# Editing a two-helix interface against a VOC family protein from Ilumatobacter

The target was a protein of the vicinal oxygen chelate (VOC) family from Ilumatobacter, and the sequence used may represent a single domain.

Target sequence: MPLTIEWILIDCVDLEAMTSFWCEALDLDCVGTGPSGGHMLVARDGSGRQLGLMPAHGEKTSKNRVHFDLRPDGEQQTEVRRLEGLGAQRIDIGQVDATWVVMADPEGNEFCVLRSLADKEKNRSRDDSDLS

The site comprised a face of β-strands and the adjoining loops, against which a 78-residue minibinder laid two helices.

Starting binder: GIRYLSVAQVRRLVRSLRAFSAREVRLAEAEAAAAGGESPDERRARIRRAAREFLRQAYGQLRRRHGVSPELLRRLAQ

In silico complex, binder last:
Amino acid sequence: MPLTIEWILIDCVDLEAMTSFWCEALDLDCVGTGPSGGHMLVARDGSGRQLGLMPAHGEKTSKNRVHFDLRPDGEQQTEVRRLEGLGAQRIDIGQVDATWVVMADPEGNEFCVLRSLADKEKNRSRDDSDLS
Amino acid sequence: GIRYLSVAQVRRLVRSLRAFSAREVRLAEAEAAAAGGESPDERRARIRRAAREFLRQAYGQLRRRHGVSPELLRRLAQ
């Protein structure tokens, strides 16, 4: 049997701010604080999506080598603005002419907001039409 | 409103909650042993209380958010 990913864990200096952000960003609930101070975040819809946030020592000092690619259901820029209102920031890490938007969470962890699948399909259909 | 879940979904969540609690207990014990300042008995008691509190909070949320009965929780948490 192959390994399964049980948890993705993010170390946090300000655990409460990070919990608030990721709960609202991904529609998760914090179900409690564990004995080591970690927060377990679980999808409100019962889907089993989950994220762990752990208290950490020390600030982030370099670009993360791992990040989320997050896909919205609706318009990308509406989602980007929503995330900015929650405390995310758009960042430039050298991407040029990208269809994705690179953002940072409240502690500077990079992630990407993609186009919705519907928006990708509309652009493919327009491209096909333009070939005629 | 309440989002009702299947028994299978509840079983999965209870398993995940207990796994997280166990992970947290092991981490807390390792950190406390390295730090010192408590007797082993005091440390164990503190960590056990925190773990019970975590599970109580988490199971309470299952009841409030998903309508999970206390009876089902007791059966699945064994």
């Amino acid at each position: 049997m192959p390994l399964t990913i049980e948890w993705i864990l993010i170390d946090c200096v300000d655990l409460e701010a990070m919990t608030s952000f990721w709960c609202e960003a991904l529609d998760l609930d914090c179900v409690g604080t564990g004995p080591s101070g970690g927060h377990m975040l679980v999808a409100r819809d019962g889907s089993g999506r989950q994220l762990g946030l752990m208290p950490a020592h020390g600030e982030k000092t370099s670009k993360n080598r791992v990040h989320f690619d997050l896909r919205p259901d609706g318009e990308q820029q509406t989602e980007v603005r929503r995330l900015e209102g929650l405390g995310a920031q758009r960042i430039d890490i050298g991407q040029v002419d990208a269809t994705w938007v690179v953002m940072a969470d409240p502690e500077g962890n990079e992630f990407c907001v993609l186009r919705s699948l519907a928006d990708k399909e509309k652009n493919r259909s327009r491209d096909d039409s333009d070939l005629s | 409103g309440i989002r009702y879940l299947s028994v299978a979904q509840v079983r999965r969540l209870v398993r995940s909650l207990r796994a997280f609690s166990a992970r947290e207990v092991r981490l807390a014990e390792a950190e406390a042993a390295a730090a010192g300042g408590e007797s082993p008995d005091e440390r164990r008691a503190r960590i056990r209380r925190a773990a019970r509190e975590f599970l109580r909070q988490a199971y309470g949320q299952l009841r409030r958010r998903h309508g999970v009965s206390p009876e089902l929780l007791r059966r699945l948490a064994q």

All structures were modelled, and all effects on binding were predicted from those models without measurement. Each step edited the incumbent, the best design up to that point. Below, target residues are marked as such, and all others belong to the binder.

## 1. p.Phe20Leu + p.Gln61Asn

As a result of p.Phe20Leu + p.Gln61Asn, much predicted affinity was lost. Phe20, in helix 1, had rested on target Trp7, Gly38, His39 and Met40, while Gln61, in helix 2, had met target Asp29, Cys30 and Val31. The variant could not be placed reliably. Leucine may have covered too little of the ring's broad footprint, although this step alone could not separate the edits.

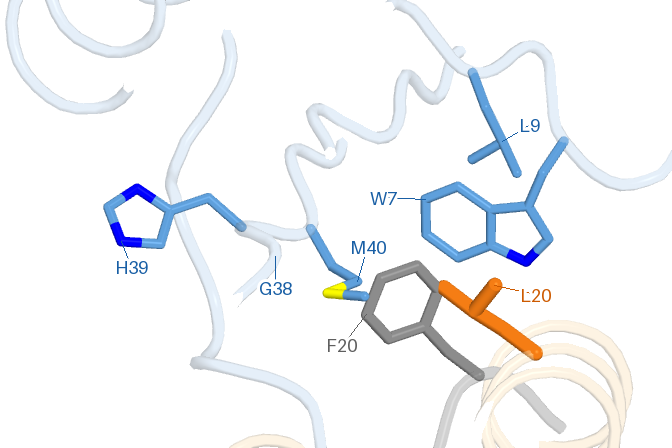
The p.Phe20Leu edit near target Trp7, His39 and Met40, with the old side chain gray, the new one orange and target residues blue. Each close-up shows one of several predicted models, with close polar atoms joined by dashes; the text goes by what most predictions agree on, which may be fewer bonds.

## 2. p.Glu24Phe + p.Ala28Ser + p.Ala58Phe

With p.Glu24Phe + p.Ala28Ser + p.Ala58Phe, predicted binding deteriorated sharply. Glu24, in helix 1, had hydrogen-bonded to the target backbone at Ser36, Gly37 and Gly38, which a phenyl ring cannot do. Ala28 had lain against target Pro35 and Ser36, and Ala58, in helix 2, against target Val31. No dependable pose emerged, and lost hydrogen bonds and crowding were both plausible causes.

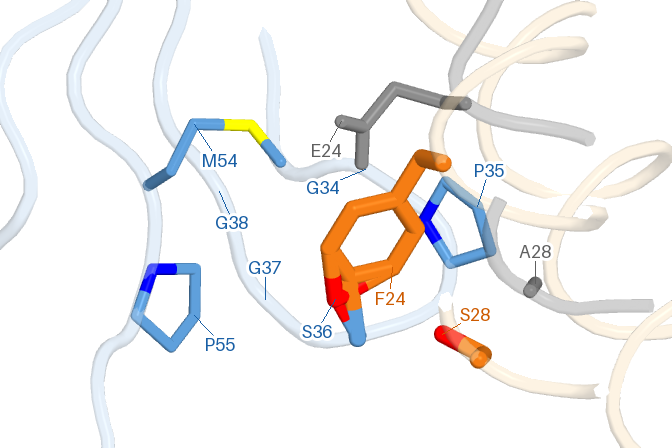
The p.Glu24Phe and p.Ala28Ser edits beside target Gly34 to Gly38.

## 3. p.Ala51Leu + p.Gln61Asn

Set against the incumbent, p.Ala51Leu + p.Gln61Asn showed superior predicted binding and replaced it. Position 51, in helix 2, only grazed target Pro35 before and after. Asn61 stayed on target Val31 but exchanged a hydrogen bond to the backbone of target Cys30 for one to target Asp29. Elsewhere, Ser16 and Ala19 reached target Trp7 and Glu6, respectively, while Leu17 and Phe54 left target Val31. Neither edit could be credited alone, but the tolerance of Asn61 implicated Leu20 in step 1.

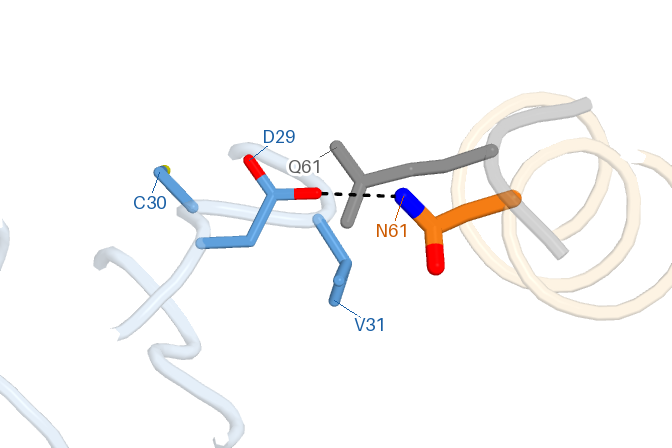
The p.Gln61Asn edit beside target Asp29, Cys30 and Val31.

## 4. p.Asn61Trp

The edit p.Asn61Trp improved predicted binding and was carried forward. Tryptophan preserved the hydrogen bond to target Asp29 and extended the packing from target Val31 to Asp29 and Val42. An indole combines a hydrogen-bond donor with a wide nonpolar face, which probably suited this carboxylate beside two valines.

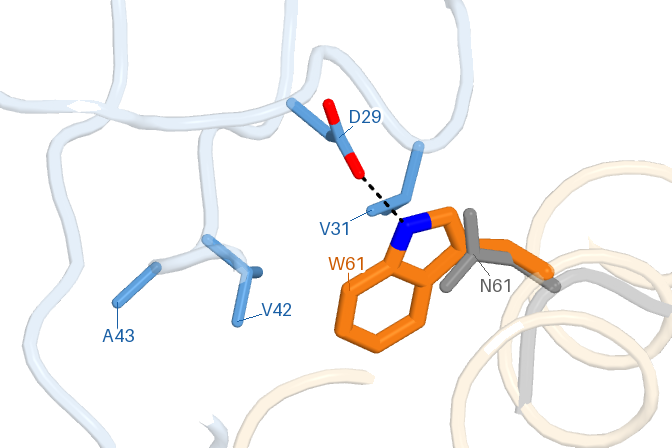
The p.Asn61Trp edit among target Asp29, Val31, Val42 and Ala43.

## 5. p.Leu51Glu

For p.Leu51Glu, predicted affinity was similar to the incumbent's, and leucine was retained. Both side chains merely brushed target Pro35, so the charge presumably remained in solvent. The contacts of Ser16 and Ala19 with target Trp7 and Glu6 disappeared at no evident cost.

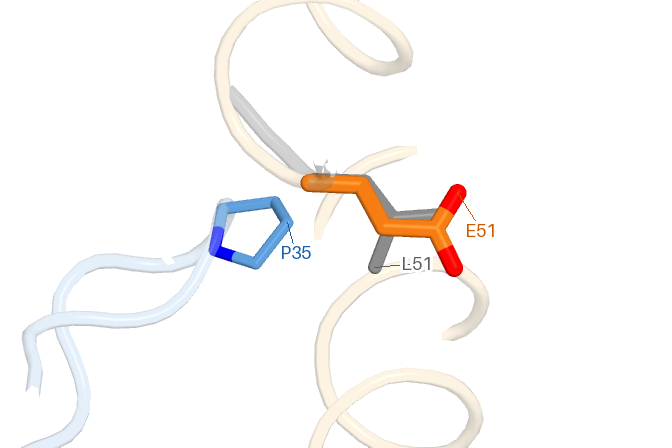
The p.Leu51Glu edit near target Pro35.

## 6. p.Leu51Tyr

Owing to p.Leu51Tyr, the complex was predicted to weaken, and the edit was discarded. Tyrosine was as marginal to target Pro35 as leucine, and Phe20 gained a contact with target Leu9. The contacts did not explain the loss.

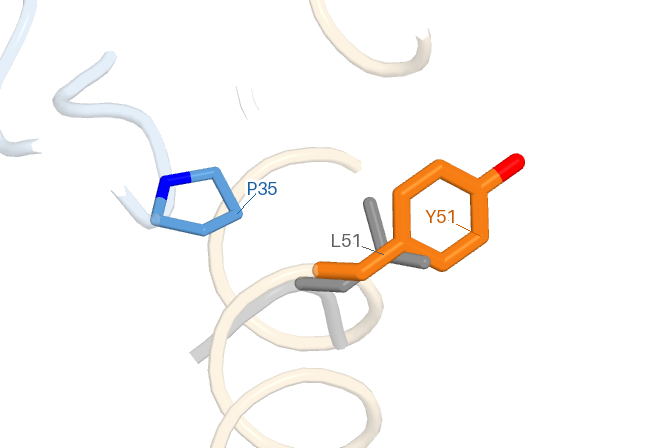
The p.Leu51Tyr edit near target Pro35.

## 7. p.Glu24Gln

As a result of p.Glu24Gln, predicted affinity was neither gained nor lost, and Glu24 stayed. Glutamine kept the hydrogen bonds to the backbone of target Ser36, Gly37 and Gly38. A further bond to target Ser36 lapsed, while Glu31 formed one to that residue. The loop thus appeared to need a polar group of suitable reach, whether charged or not.

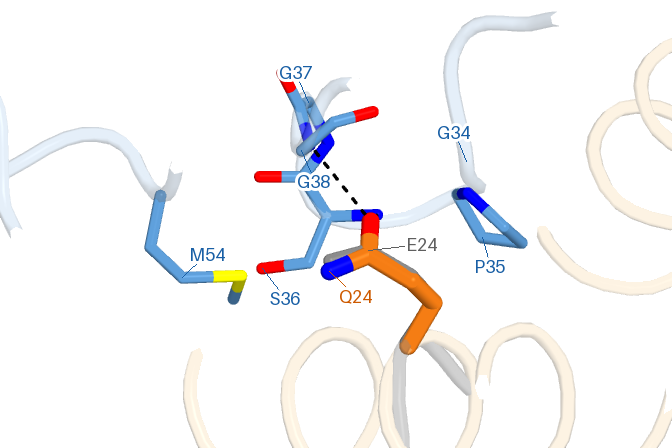
The p.Glu24Gln edit against target Gly34 to Gly38.

## 8. p.Ala28Gln

With p.Ala28Gln, predicted binding fell far below the incumbent's. Alanine had fitted against target Pro35 and Ser36, whereas glutamine retained only the proline. A methyl group probably let helix 1 approach this loop more closely than a long polar side chain could.

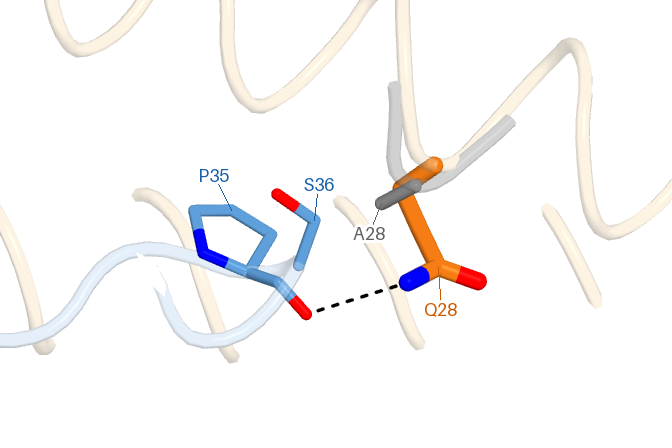
The p.Ala28Gln edit beside target Pro35 and Ser36.

## 9. p.Val25Tyr + p.Phe54Trp

Compared with the incumbent, p.Val25Tyr + p.Phe54Trp was predicted to bind far less well. Position 25, in helix 1, lost its faint contact with target Pro35. In helix 2, Trp54 covered the same target residues as phenylalanine: Gly32, Thr33, Gly34 and Met40. Phe20 gained target Gly52 but lost target His39, and Ala19 and Ala28 also shed contacts. Either larger ring might have shifted helix 1.

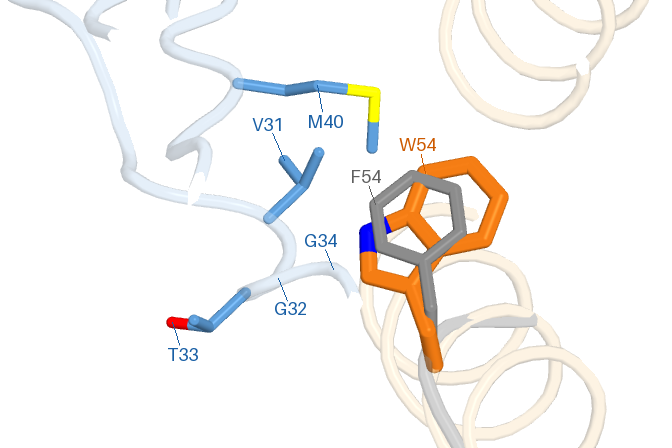
The p.Phe54Trp edit over target Val31 to Gly34 and Met40.

## 10. p.Leu17Phe + p.Ala58Val + p.Arg65Lys

Together, p.Leu17Phe + p.Ala58Val + p.Arg65Lys improved predicted binding, giving a new incumbent. Phe17, in helix 1, added target Val42 to leucine's contact with target Met40. Val58 packed against target Val31 and Met40, where alanine had made a backbone hydrogen bond to the former. Lys65, in helix 2, kept the salt bridge to target Asp29 without arginine's close approach of like charge to target Arg44, which Trp61 and His66 now also touched. Fuller hydrophobic packing and reduced repulsion may both have contributed, but no edit was isolated.

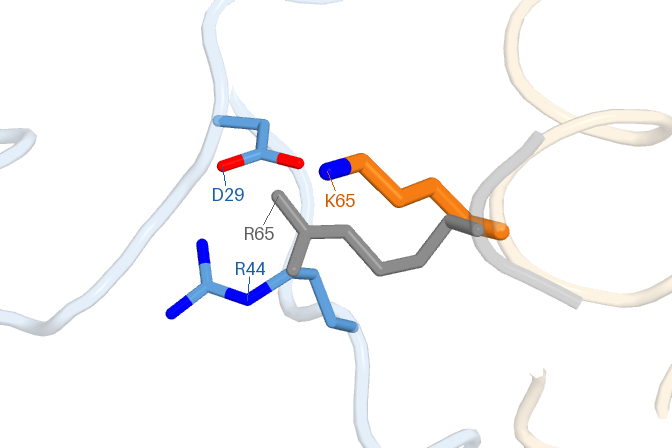
The p.Arg65Lys edit beside target Asp29 and Arg44.

## 11. p.Phe17Gln + p.Phe20Lys

For p.Phe17Gln + p.Phe20Lys, predicted affinity was far lower, and the binding mode became uncertain. The two rings had covered target Trp7, Met40, Val42 and Met54, among others. An amide and a charged amine were presumably poor replacements on so nonpolar a surface.

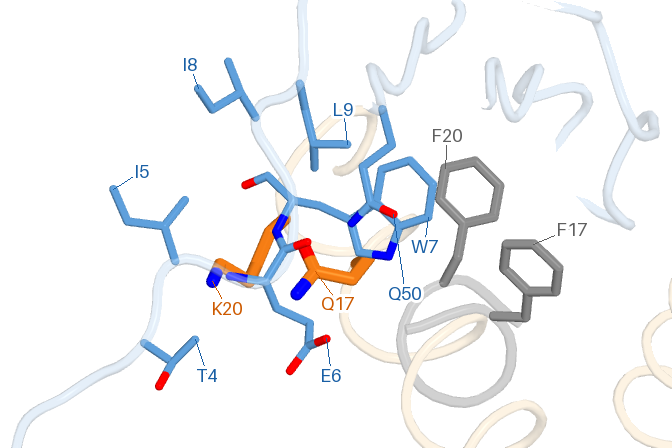
The p.Phe20Lys and p.Phe17Gln edits, overlaid on the earlier pose, near target Thr4 to Leu9 and Gln50.

## 12. p.Glu24Leu

Owing to p.Glu24Leu, the modelled complex weakened greatly. Leucine packed against target Gly34, Pro35, Gly38 and Met54, but all of glutamate's hydrogen bonds vanished, and new contacts from Ser16, Phe20 and Arg23 did not compensate. Given the tolerance of glutamine, the likely cost was leaving the loop's backbone without a polar partner.

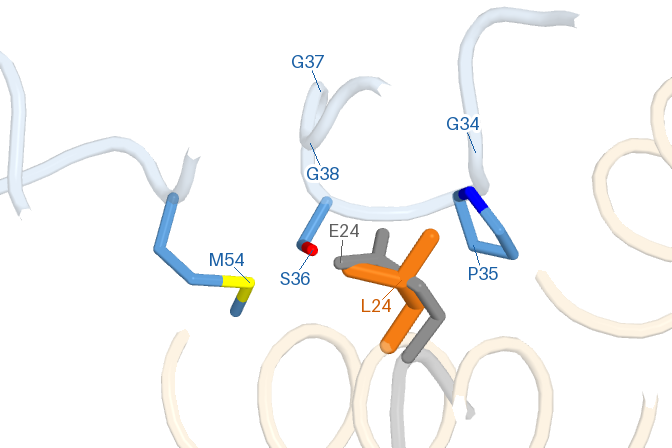
The p.Glu24Leu edit beside target Gly34 to Gly38 and Met54.

## 13. p.Leu27Glu + p.Glu31Asn + p.Leu51Lys

After p.Leu27Glu + p.Glu31Asn + p.Leu51Lys, predicted affinity was essentially unchanged, and the incumbent stood. Positions 27 and 31, in helix 1, still only skimmed target Ser36 and its surroundings, with Asn31 also brushing target His57. Lys51 loosened the packing that Leu51 by then made on target Pro35. All three apparently lay at the rim, where solvent can accommodate polar groups.

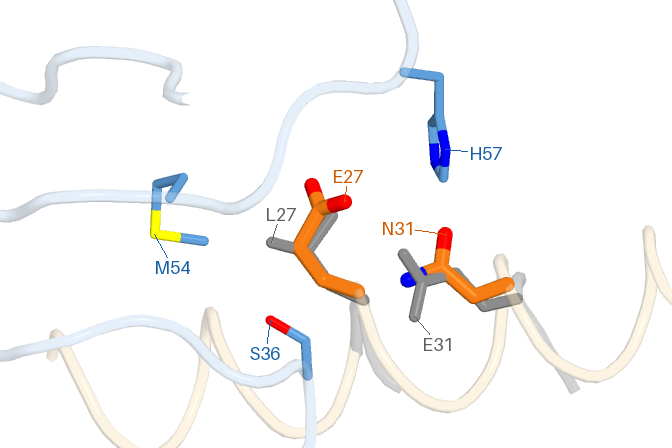
The p.Leu27Glu and p.Glu31Asn edits near target Ser36, Met54 and His57.

## 14. p.Phe17Asp

With p.Phe17Asp, predicted binding deteriorated severely, and no credible pose remained. A short carboxylate had replaced the ring on target Met40 and Val42, where it would be costly to bury. Since leucine had also served here, hydrophobic character seemed to be the basic requirement.

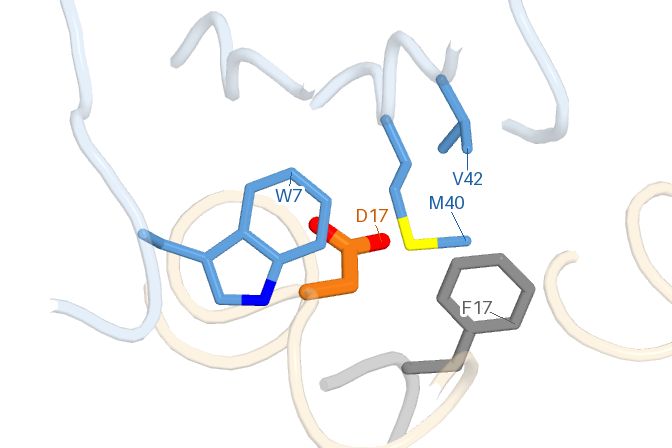
The p.Phe17Asp edit, overlaid on the earlier pose, near target Trp7, Met40 and Val42.

## 15. p.Gln9Pro + p.Gln57Ala

The p.Gln9Pro + p.Gln57Ala variant was inferior to the incumbent in predicted binding. Gln57, in helix 2, had packed on target Gly32 and hydrogen-bonded to the backbone of target Thr33, whereas alanine only grazed target Val31. Pro9 lost a slight contact with target Gly46 and may have disturbed helix 1, so either edit could have been responsible.

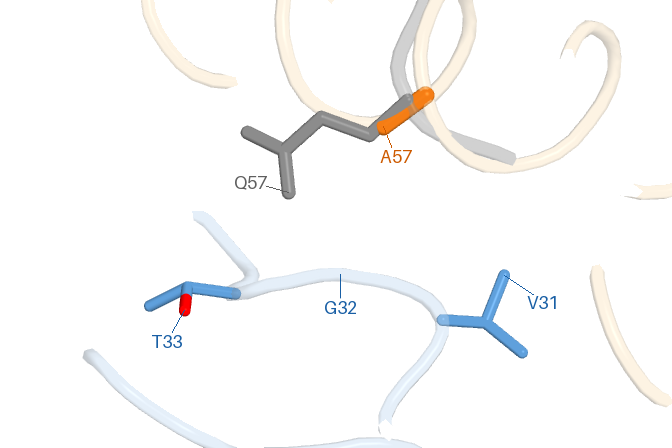
The p.Gln57Ala edit beside target Val31, Gly32 and Thr33.

## 16. p.Glu24Gln + p.Ala28Leu + p.Trp61Tyr

Jointly, p.Glu24Gln + p.Ala28Leu + p.Trp61Tyr weakened predicted binding. Gln24 again held the loop's backbone. Leu28 traded packing on target Ser36 for a backbone hydrogen bond to it. Tyr61 kept the bond to target Asp29 but fell short of target Ala43 and Arg44, and Val58 and Lys65 each lost a packing contact. As Gln24 had been neutral earlier, the other two edits were the likelier causes.

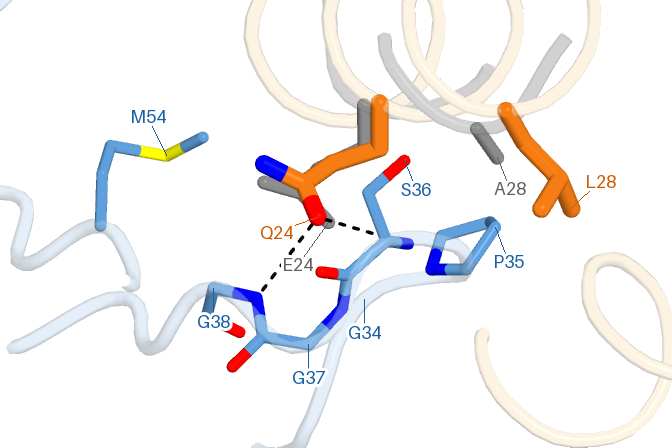
The p.Glu24Gln and p.Ala28Leu edits against target Gly34 to Gly38.

## 17. p.Leu27Arg + p.Leu51Tyr

For p.Leu27Arg + p.Leu51Tyr, predicted affinity matched the incumbent's, and neither edit was kept. Arg27 packed on target Ser36 and Met54, which leucine had scarcely reached, and hydrogen-bonded to the backbone of target Pro55. Tyr51 loosened the contact with target Pro35. Arginine may have offset the tyrosine penalty of step 6, although the incumbent had since changed.

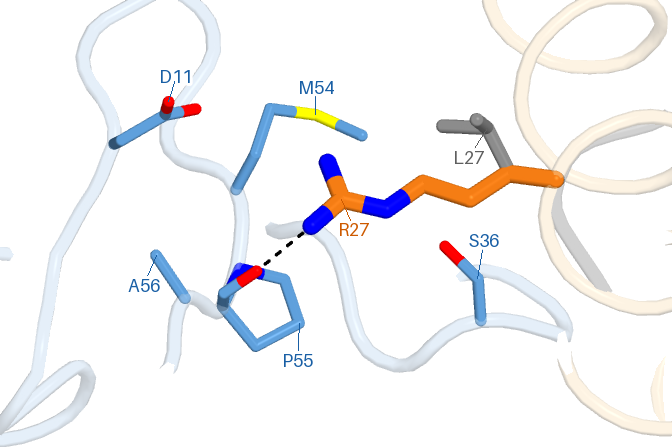
The p.Leu27Arg edit near target Ser36, Met54 and Pro55.

## 18. p.Phe17Tyr + p.Phe20Asp + p.Glu24Asn

Owing to p.Phe17Tyr + p.Phe20Asp + p.Glu24Asn, the complex was predicted to weaken drastically, and it could not be modelled with confidence. The edits added a hydroxyl where Phe17 met target Met40 and Val42, put a charge where Phe20 met target Trp7, and shortened the side chain that reached the target's Ser36 loop. Each was a plausible liability, but their shares were unresolved.

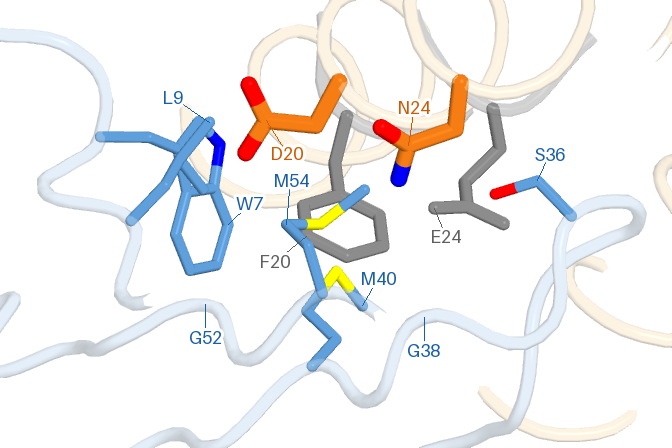
The p.Phe20Asp and p.Glu24Asn edits, overlaid on the earlier pose, near target Trp7, Ser36, Gly38 and Met40.

## The resulting design and the target's preferences

The best design was that of step 10, differing from the start by p.Leu17Phe + p.Ala51Leu + p.Ala58Val + p.Gln61Trp + p.Arg65Lys. Its interface was modelled confidently, and its predicted binding was far better than that of the starting binder.

Final binder: GIRYLSVAQVRRLVRSFRAFSAREVRLAEAEAAAAGGESPDERRARIRRALREFLRQVYGWLRRKHGVSPELLRRLAQ

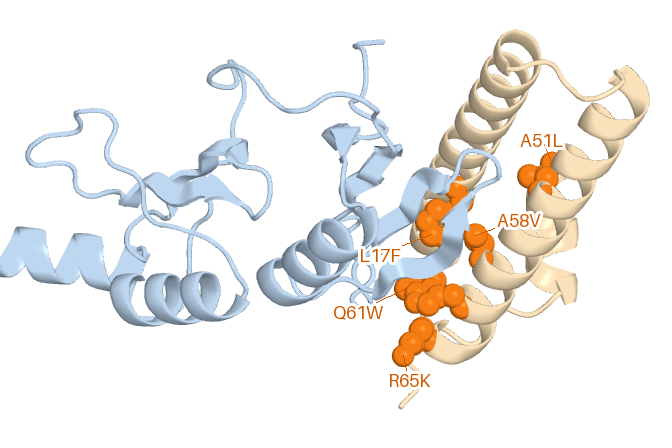
The final complex, with the target pale blue, the binder pale orange and the side chains that differ from the start as orange spheres.

The predictions favored a hydrophobic centre around target Met40, formed by Phe17, Phe20, Phe54 and Val58. On one flank, they favored glutamate or glutamine at position 24 to hydrogen-bond with the backbone of target Ser36 to Gly38, with a small Ala28 alongside. On the other, they favored Trp61, bonding to target Asp29 while covering target Val31 and Val42. Lys65 paired with that aspartate and Gln57 with the backbone of target Thr33, although neither was tested alone. Rim positions 27, 31 and 51 accepted polar or charged residues.

The predictions argued against charge at position 17, a nonpolar residue at 24 and a longer side chain at 28, and less clearly against tyrosine at 51. On the evidence of combined edits only, they also discouraged replacing Phe20 or enlarging positions 25 and 54 together.